# Side-chain swaps in a minibinder against a DUF177 protein

A phenylalanine on a strand, surrounded by acidic and hydrophobic side chains, marks this site on a DUF177 domain-containing protein from unclassified Caldisericota. None of the binders here has been made or assayed, so all structures and outcomes are predictions.

Target: MQKLQRSLRVIVQIIQILKTEQYFLDEKIDKISLPDGVSLKDGIYLKAQITHGDNKEIIIKGNIKAVVNLQCAVCLDDFQEDYNVDFEETYLPEGSVEFSLDNEERSTKELDIFFYKNNQINTKEISRDILLANISPYPTCTKCMEST

Starting binder, a helical design of 65 residues: NSYSEQKKMLKIYYEKFLPKLKEKGDYKLYNLLEYEYERAKKDSWYITQLKKVLRKVIKKLFKNQ

This is the structural model for those sequences.
């Protein structure tokens, strides 16, 4: 009997990724928790290709698009910004990496590693992560940026 | 969420590097790392800033080897 997928379509089982050469995502994500003062005009539009490497490594390469409602940290006016972010992220199984801390290059590279657990990837959380990493926590509208 | 998995790794880095900064007497970078780590624990928005600080810490700790 096949294992039932979760009711949320945003969860991708690692086993499904490992069974194919490429796994494609084309999703609109609209039920997402965002920090105060941050909202979406519409959803986050995710297009991605998931491949696998050696030793259960998962490589996710894609693009997100969103229009974000923000409040200027300087003048407090509401404003909108368009985000169009290309990304590539590598995920390893939780607990699969021993952090050596033995040289600068390796320690720096280890900072860019992400982890998955429970044999799954959550595309909603990945999209949220990428979007928020590109939004300043102190957003400033064009008018205020030009006058400083 | 994906930031919660990332926070686990960042905790390992924080716990290993913070004492090393104290040993070297770099209290300015020690205080900055502690500040940014506590912010990132509370709000995933600050994870990027914490990573920037950790890159500075890595450079400092390996500079005199």
């Amino acid at each position: 009997m096949q294992k039932l997928q979760r009711s949320l379509r945003v969860i991708v089982q690692i086993i499904q990724i490992l069974k194919t050469e490429q796994y494609f995502l084309d999703e609109k994500i609209d039920k997402i928790s965002l920090p105060d003062g941050v909202s979406l005009k519409d959803g986050i539009y995710l297009k991605a290709q998931i491949t696998h490497g050696d030793n259960k490594e998962i490589i996710i390469k894609g693009n997100i698009k969103a229009v974000v409602n923000l409040q200027c940290a300087v003048c407090l006016d509401d404003f909108q910004e368009d985000y169009n972010v290309d990304f590539e992220e590598t995920y390893l199984p939780e607990g699969s990496v021993e952090f050596s801390l033995d040289n600068e290059e390796r320690s720096t590279k280890e900072l860019d590693i992400f982890f998955y657990k429970n044999n799954q990837i959550n595309t909603k959380e990945i999209s949220r992560d990428i979007l928020l990493a590109n939004i300043s926590p102190y957003p400033t509208c064009t008018k205020c940026m030009e006058s400083t | 969420n994906s930031y919660s998995e990332q926070k686990k790794m960042l905790k390992i880095y924080y716990e290993k590097f913070l004492p090393k900064l104290k040993e070297k007497g770099d209290y300015k970078l020690y205080n900055l790392l502690e500040y940014e780590y506590e912010r990132a624990k509370k709000d995933s928005w600050y994870i990027t800033q914490l990573k920037k600080v950790l890159r500075k810490v890595i450079k400092k700790l390996f500079k005199n080897q």

## S to D at position 4, E to Y at 5, T to Y at 48

The starting binder has no reliable placement, so its S4, E5 and T48 have no known partners. With these swaps it is far more likely to bind, by the model, and the variant becomes the current lead. Binder Y48 hydrogen-bonds to target E89 and rests against F114, D129, I130 and A133. Binder Y5 covers target E94, G95, F99 and F115, while D4 makes no lasting contact. The rings probably anchor the first and third helices, though no swap is tested alone.

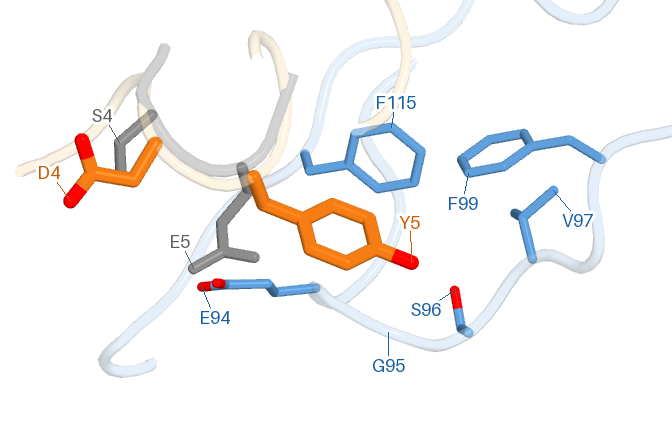
E to Y at 5 and S to D at 4 near target E94, F99 and F115, with the old binder overlaid on the new pose (old side chains gray, new orange, target blue). These views use one predicted model apiece and draw its polar contacts as dashes; the text counts only contacts that most of the models share.

## F to L at position 17, R to S at 39

Binder F17 grazes target L101, and binder R39 grazes target P137. By the model, the variant is less likely to bind and is dropped. Binder L17 meets target L101, and binder W45 and R55 gain contacts, but Y48 loses target D129. That loss may outweigh the gains.

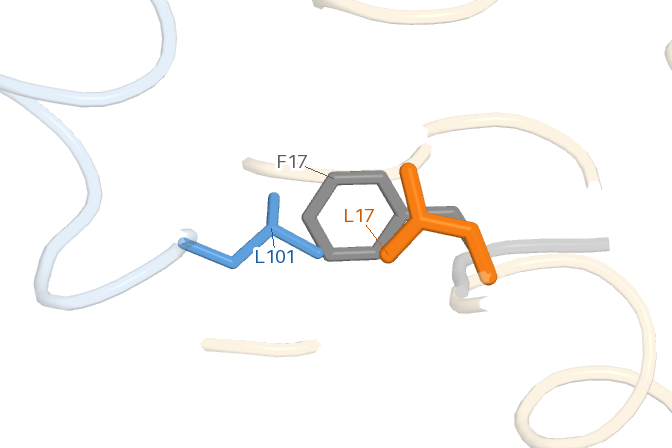
F to L at 17 beside target L101.

## Y to F at position 5, I to L at 12

Binder Y5 lies on target E94, G95, F99 and F115, and I12 brushes target F99 and L101. The model finds this variant far less likely to bind, so the lead stands. Binder F5 keeps the same partners, L12 still brushes target L101, and K52 gains a hydrogen bond to target A133. The contacts do not explain the drop.

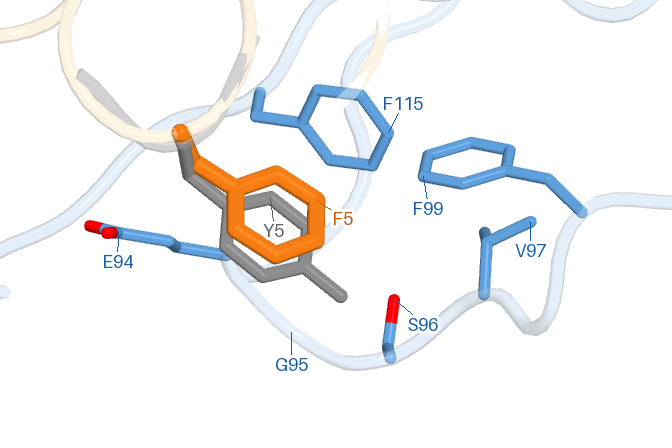
Y to F at 5 near target E94, G95, F99 and F115.

## L to E at position 10, F to Y at 17

Binder L10 and F17 lightly touch target L111 and L101, respectively. The variant is far less likely to bind, by the model, and is discarded. It has no dependable placement, perhaps because more polar groups suit these leucines poorly.

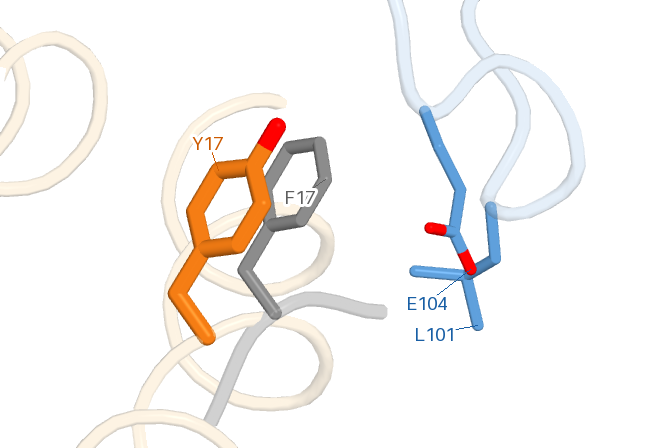
F to Y at 17 near target L101 and E104.

## Y to L at position 48, L to I at 54

Binder Y48 spans target E89, F114, D129, I130 and A133, while L54 rests on target L111. Binding is less likely, by the model, and neither swap is kept. Binder I54 retains its partner, but L48 reaches only target A133, and S2 loses its hydrogen bond to target E125. Leucine, shorter and without a hydroxyl, probably underfills the tyrosine's space.

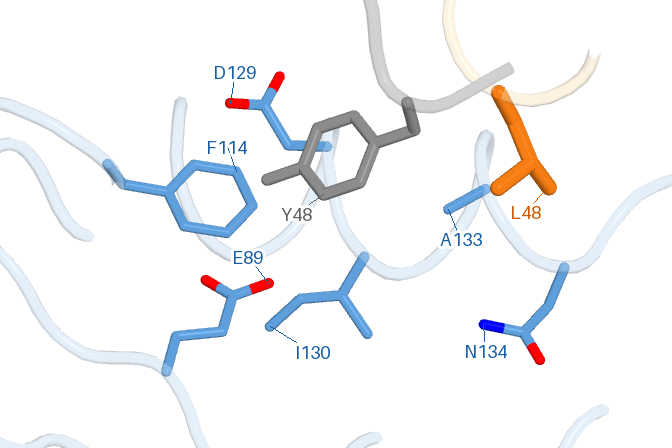
Y to L at 48 among target E89, F114 and A133.

## Y to H at positions 5 and 48, W to H at 45

These binder tyrosines cover the patches around target F115 and F114, and W45 leans on target D129 and L132. The model rates the variant far less likely to bind, leaving the lead unchanged. No clear complex forms. Smaller, more polar histidines plausibly bury too little hydrophobic surface.

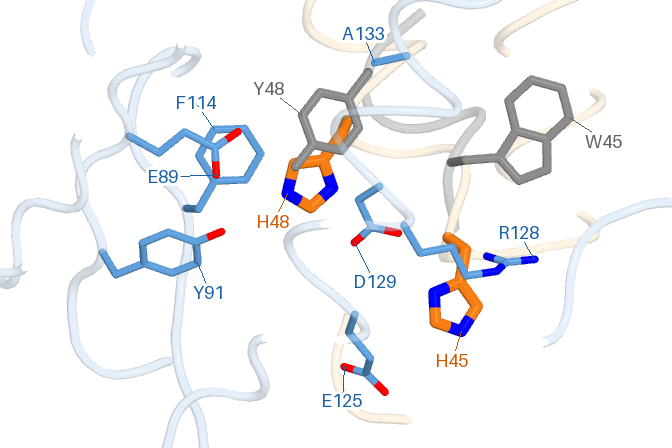
W to H at 45 and Y to H at 48 near target E89, F114 and D129.

## Y to F at position 48, L to K at 54

Binder Y48 hydrogen-bonds to target E89, and L54 touches target L111. This variant is far less likely to bind, by the model, and is set aside. Its placement is uncertain. Either the missing hydroxyl or the new charge beside a leucine could be responsible.

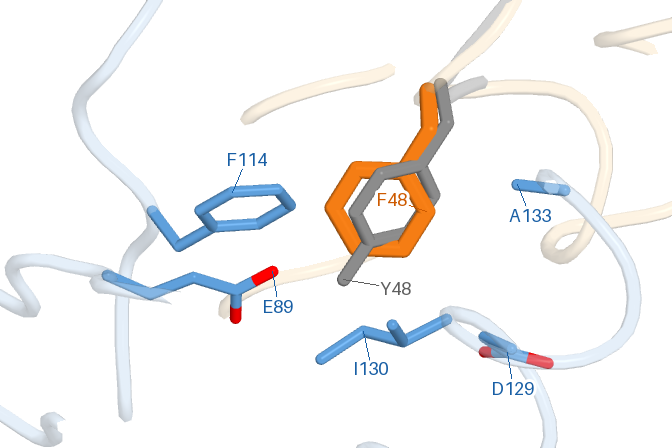
Y to F at 48 near target E89 and F114, overlaid on the earlier pose.

## R to E at position 55, F to I at 62

Binder R55 forms a salt bridge with target D112, and F62 lies along target D102, N103 and E104. By the model, the result is far less likely to bind, and the lead holds. The variant docks unreliably. Glutamate may repel the aspartate, and isoleucine may cover less surface than the ring.

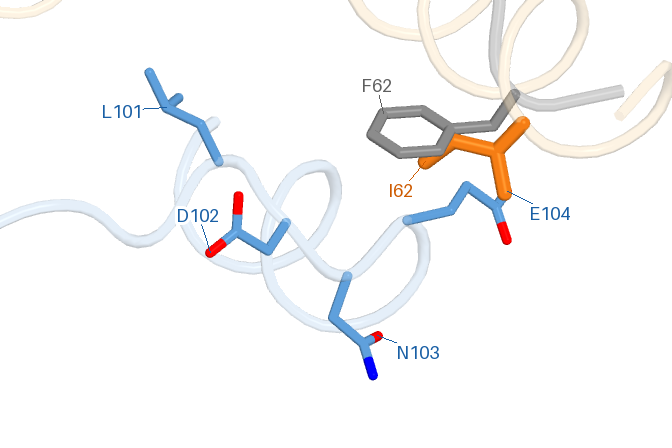
F to I at 62 beside target D102, N103 and E104.

## Y to T at position 48, K to E at 51

Binder Y48 and K51 both touch target F114, and the lysine hydrogen-bonds to the backbone of target L111 and I113. The swaps make binding far less likely, by the model, and are rejected. No settled pose emerges. Threonine probably lacks the reach, and glutamate cannot donate hydrogen bonds to backbone carbonyls.

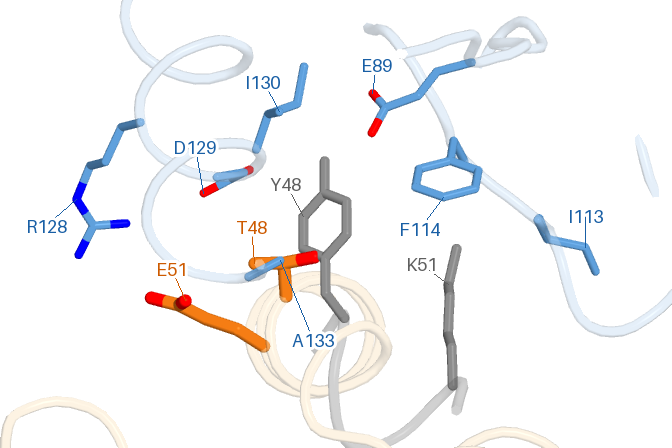
Y to T at 48 and K to E at 51 near target E89, I113 and F114.

## K to P at position 51, R to Y at 55

Binder K51 holds the target backbone on either side of D112, the partner of binder R55. The model judges this variant far less likely to bind, so the lead stays. It cannot be placed with confidence. Proline may distort the third helix, while tyrosine cannot form the salt bridge.

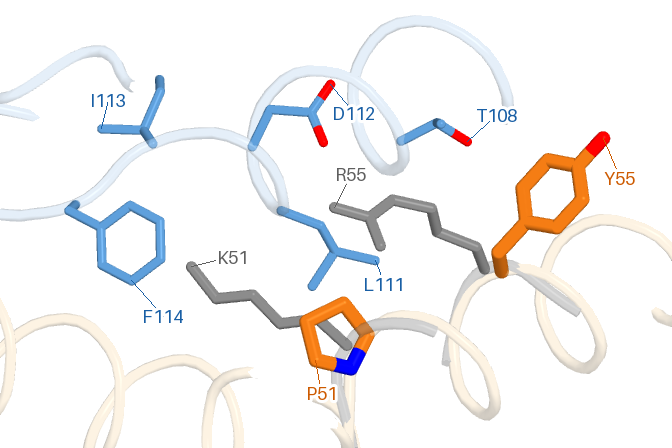
K to P at 51 and R to Y at 55 near target L111, D112 and I113, overlaid on the earlier pose.

## N to Q at position 1, Y to R at 13

The backbone of binder N1 hydrogen-bonds to target K117, and Y13 sits among target F99, L101, S107 and L111. Far less likely to bind by the model, the variant is dropped. It has no trustworthy contacts to reveal why.

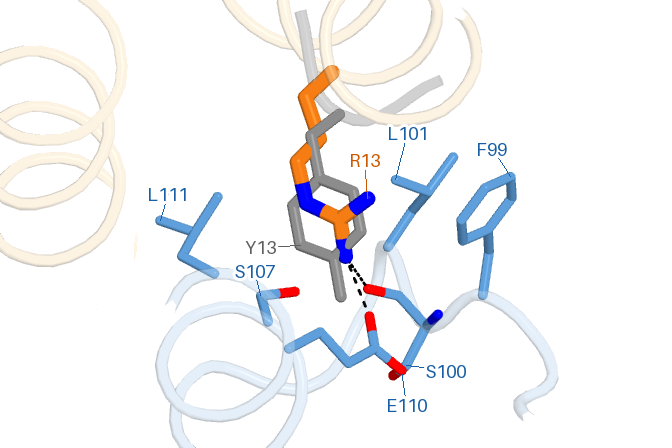
Y to R at 13 among target F99, L101, E110 and L111.

## W to F at position 45, Y to M at 48, K to V at 51

Together, these binder residues contact a surface including target E89, L111, F114, D129 and L132. The variant is far less likely to bind, by the model, and is not kept. Its pose is unresolved, which suggests that hydrophobic side chains alone cannot replace the originals' shape and hydrogen bonds.

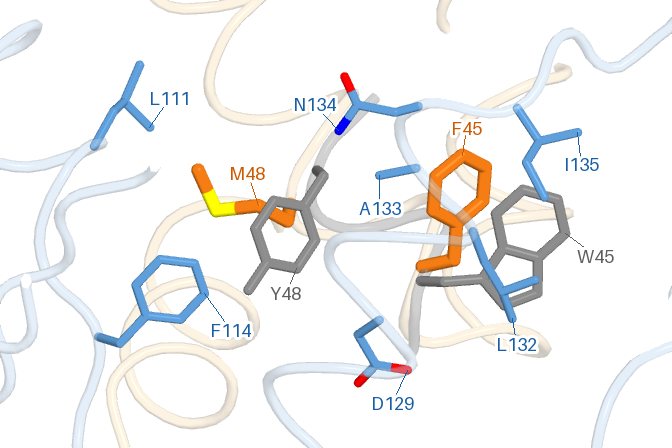
Y to M at 48 and W to F at 45 near target F114, D129 and L132, overlaid on the earlier pose.

## Y to K at position 13, Q to I at 49

Binder Y13 contacts target F99, L101, S107 and L111, and Q49 hydrogen-bonds to the backbone of target A133. By the model, this variant is far more likely to bind and becomes the current lead. Binder K13 forms a salt bridge with target E110, hydrogen-bonds to S107 and the S100 backbone, and touches L111. Binder I49 only skims target A133, while binder Y5, M9 and I12 gain contacts. The charge pair may help, but arginine offers the same charge and its variant fares poorly, so a better overall fit or I49 could matter instead.

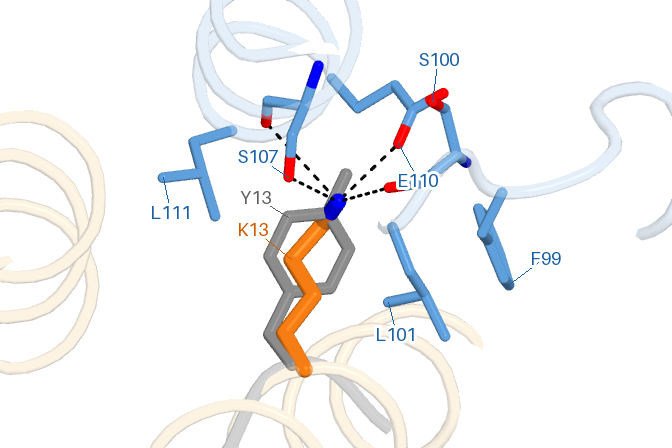
Y to K at 13 near target S100, S107 and E110.

## S to P at position 44, R to K at 55

Binder S44 hydrogen-bonds to target D129, while R55 engages target D112 and the L111 backbone. The model makes the variant far less likely to bind, and the lead remains. Binder K55 keeps the salt bridge but loses the backbone bond, P44 has no stable partner, and D43 loses its salt bridge to target R128. Proline may rearrange the start of the third helix.

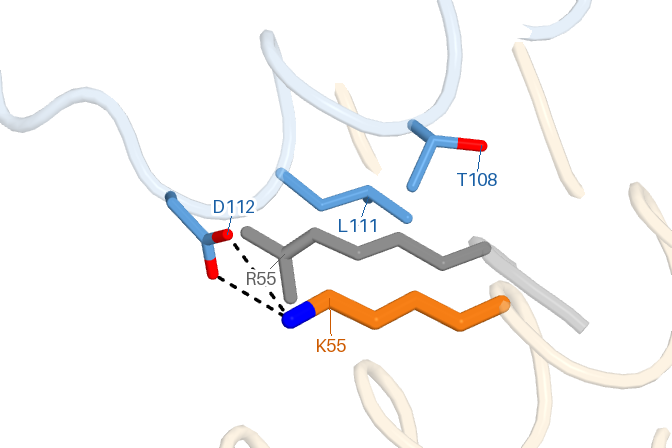
R to K at 55 beside target T108, L111 and D112.

## Y to L at position 3, K to M at 13

Binder Y3 touches target F114 and E125 and hydrogen-bonds to D129. Binder K13 bonds with target S100, S107 and E110. Binding becomes far less likely, by the model, so both swaps are discarded. Binder L3 makes no lasting contact, and M13 only rests against target L101, E110 and L111. Lost polar bonds at either position may be the cause.

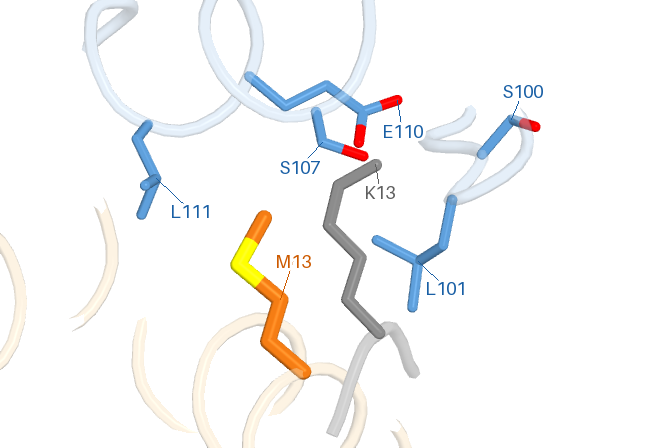
K to M at 13 near target L101, E110 and L111.

## S to D at position 2, K to Y at 13

Binder S2 hydrogen-bonds to target E125, and K13 pairs with target E110. The variant is more likely to bind, by the model, and takes over as the current lead. Binder D2 makes a backbone-to-backbone hydrogen bond with target F115 and lies against Y116 and K117, despite the like charge of target E94 nearby. The restored Y13 contacts target L101 and hydrogen-bonds to the backbone of S107 and L111. Binder N1 picks up target E125, though Y5 loses target V97 and F99. A better-seated N-terminus may contribute, but neither swap is isolated.

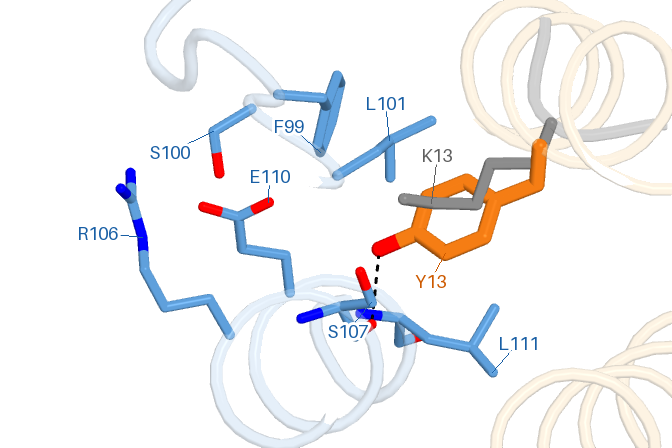
K to Y at 13 among target L101, S107 and L111.

## Y to K at position 13, S to P at 44

Binder Y13 bonds to the backbone of target S107 and L111, and S44 to target D129. By the model, this variant is far less likely to bind, and the lead is retained. No reliable pose results. Proline is the likelier cause, since both variants carrying P44 fare badly, whereas K13 appears in an earlier lead.

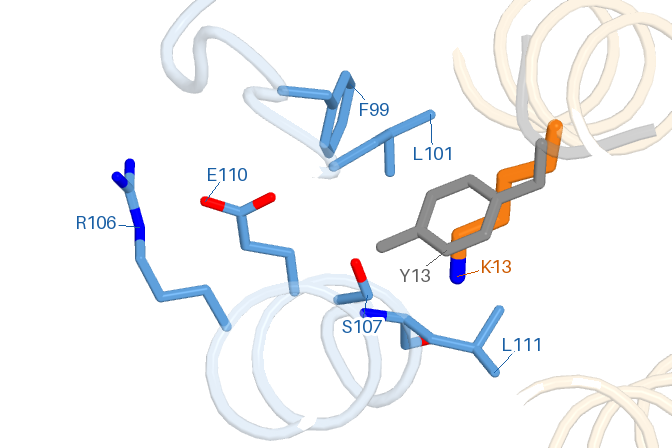
Y to K at 13 near target S107, E110 and L111, overlaid on the earlier pose.

## The resulting design

The best design carries S to D at positions 2 and 4, E to Y at 5, T to Y at 48 and Q to I at 49. By the model, it is far more likely to bind than the start, and its interface is confidently predicted.

Final sequence: NDYDYQKKMLKIYYEKFLPKLKEKGDYKLYNLLEYEYERAKKDSWYIYILKKVLRKVIKKLFKNQ

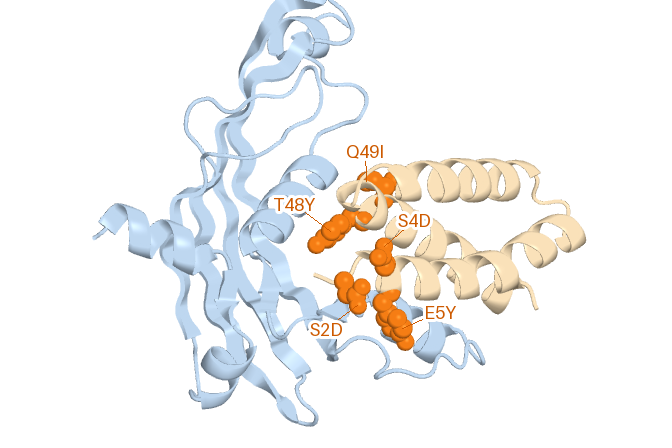
The final complex, with the target pale blue, the binder pale orange and side chains that differ from the start as orange spheres.

## What this target wants

The predictions favor tyrosine at binder position 48, combining a ring against target F114 with a hydrogen bond to E89, and another at position 5 against target F115. Position 13 accommodates tyrosine or lysine, each able to touch target L111 while making polar bonds.

The favored designs also keep binder K51 and R55 facing target L111 to I113, hydrogen-bond donors Y3 and S44 by target D129, and large aromatics at 45 and 62. Because the swaps come in groups, these individual roles are inferred. The predictions argue against acids at 51 or 55, proline at 44 or 51, and trading the interface tyrosines for smaller or purely hydrophobic side chains.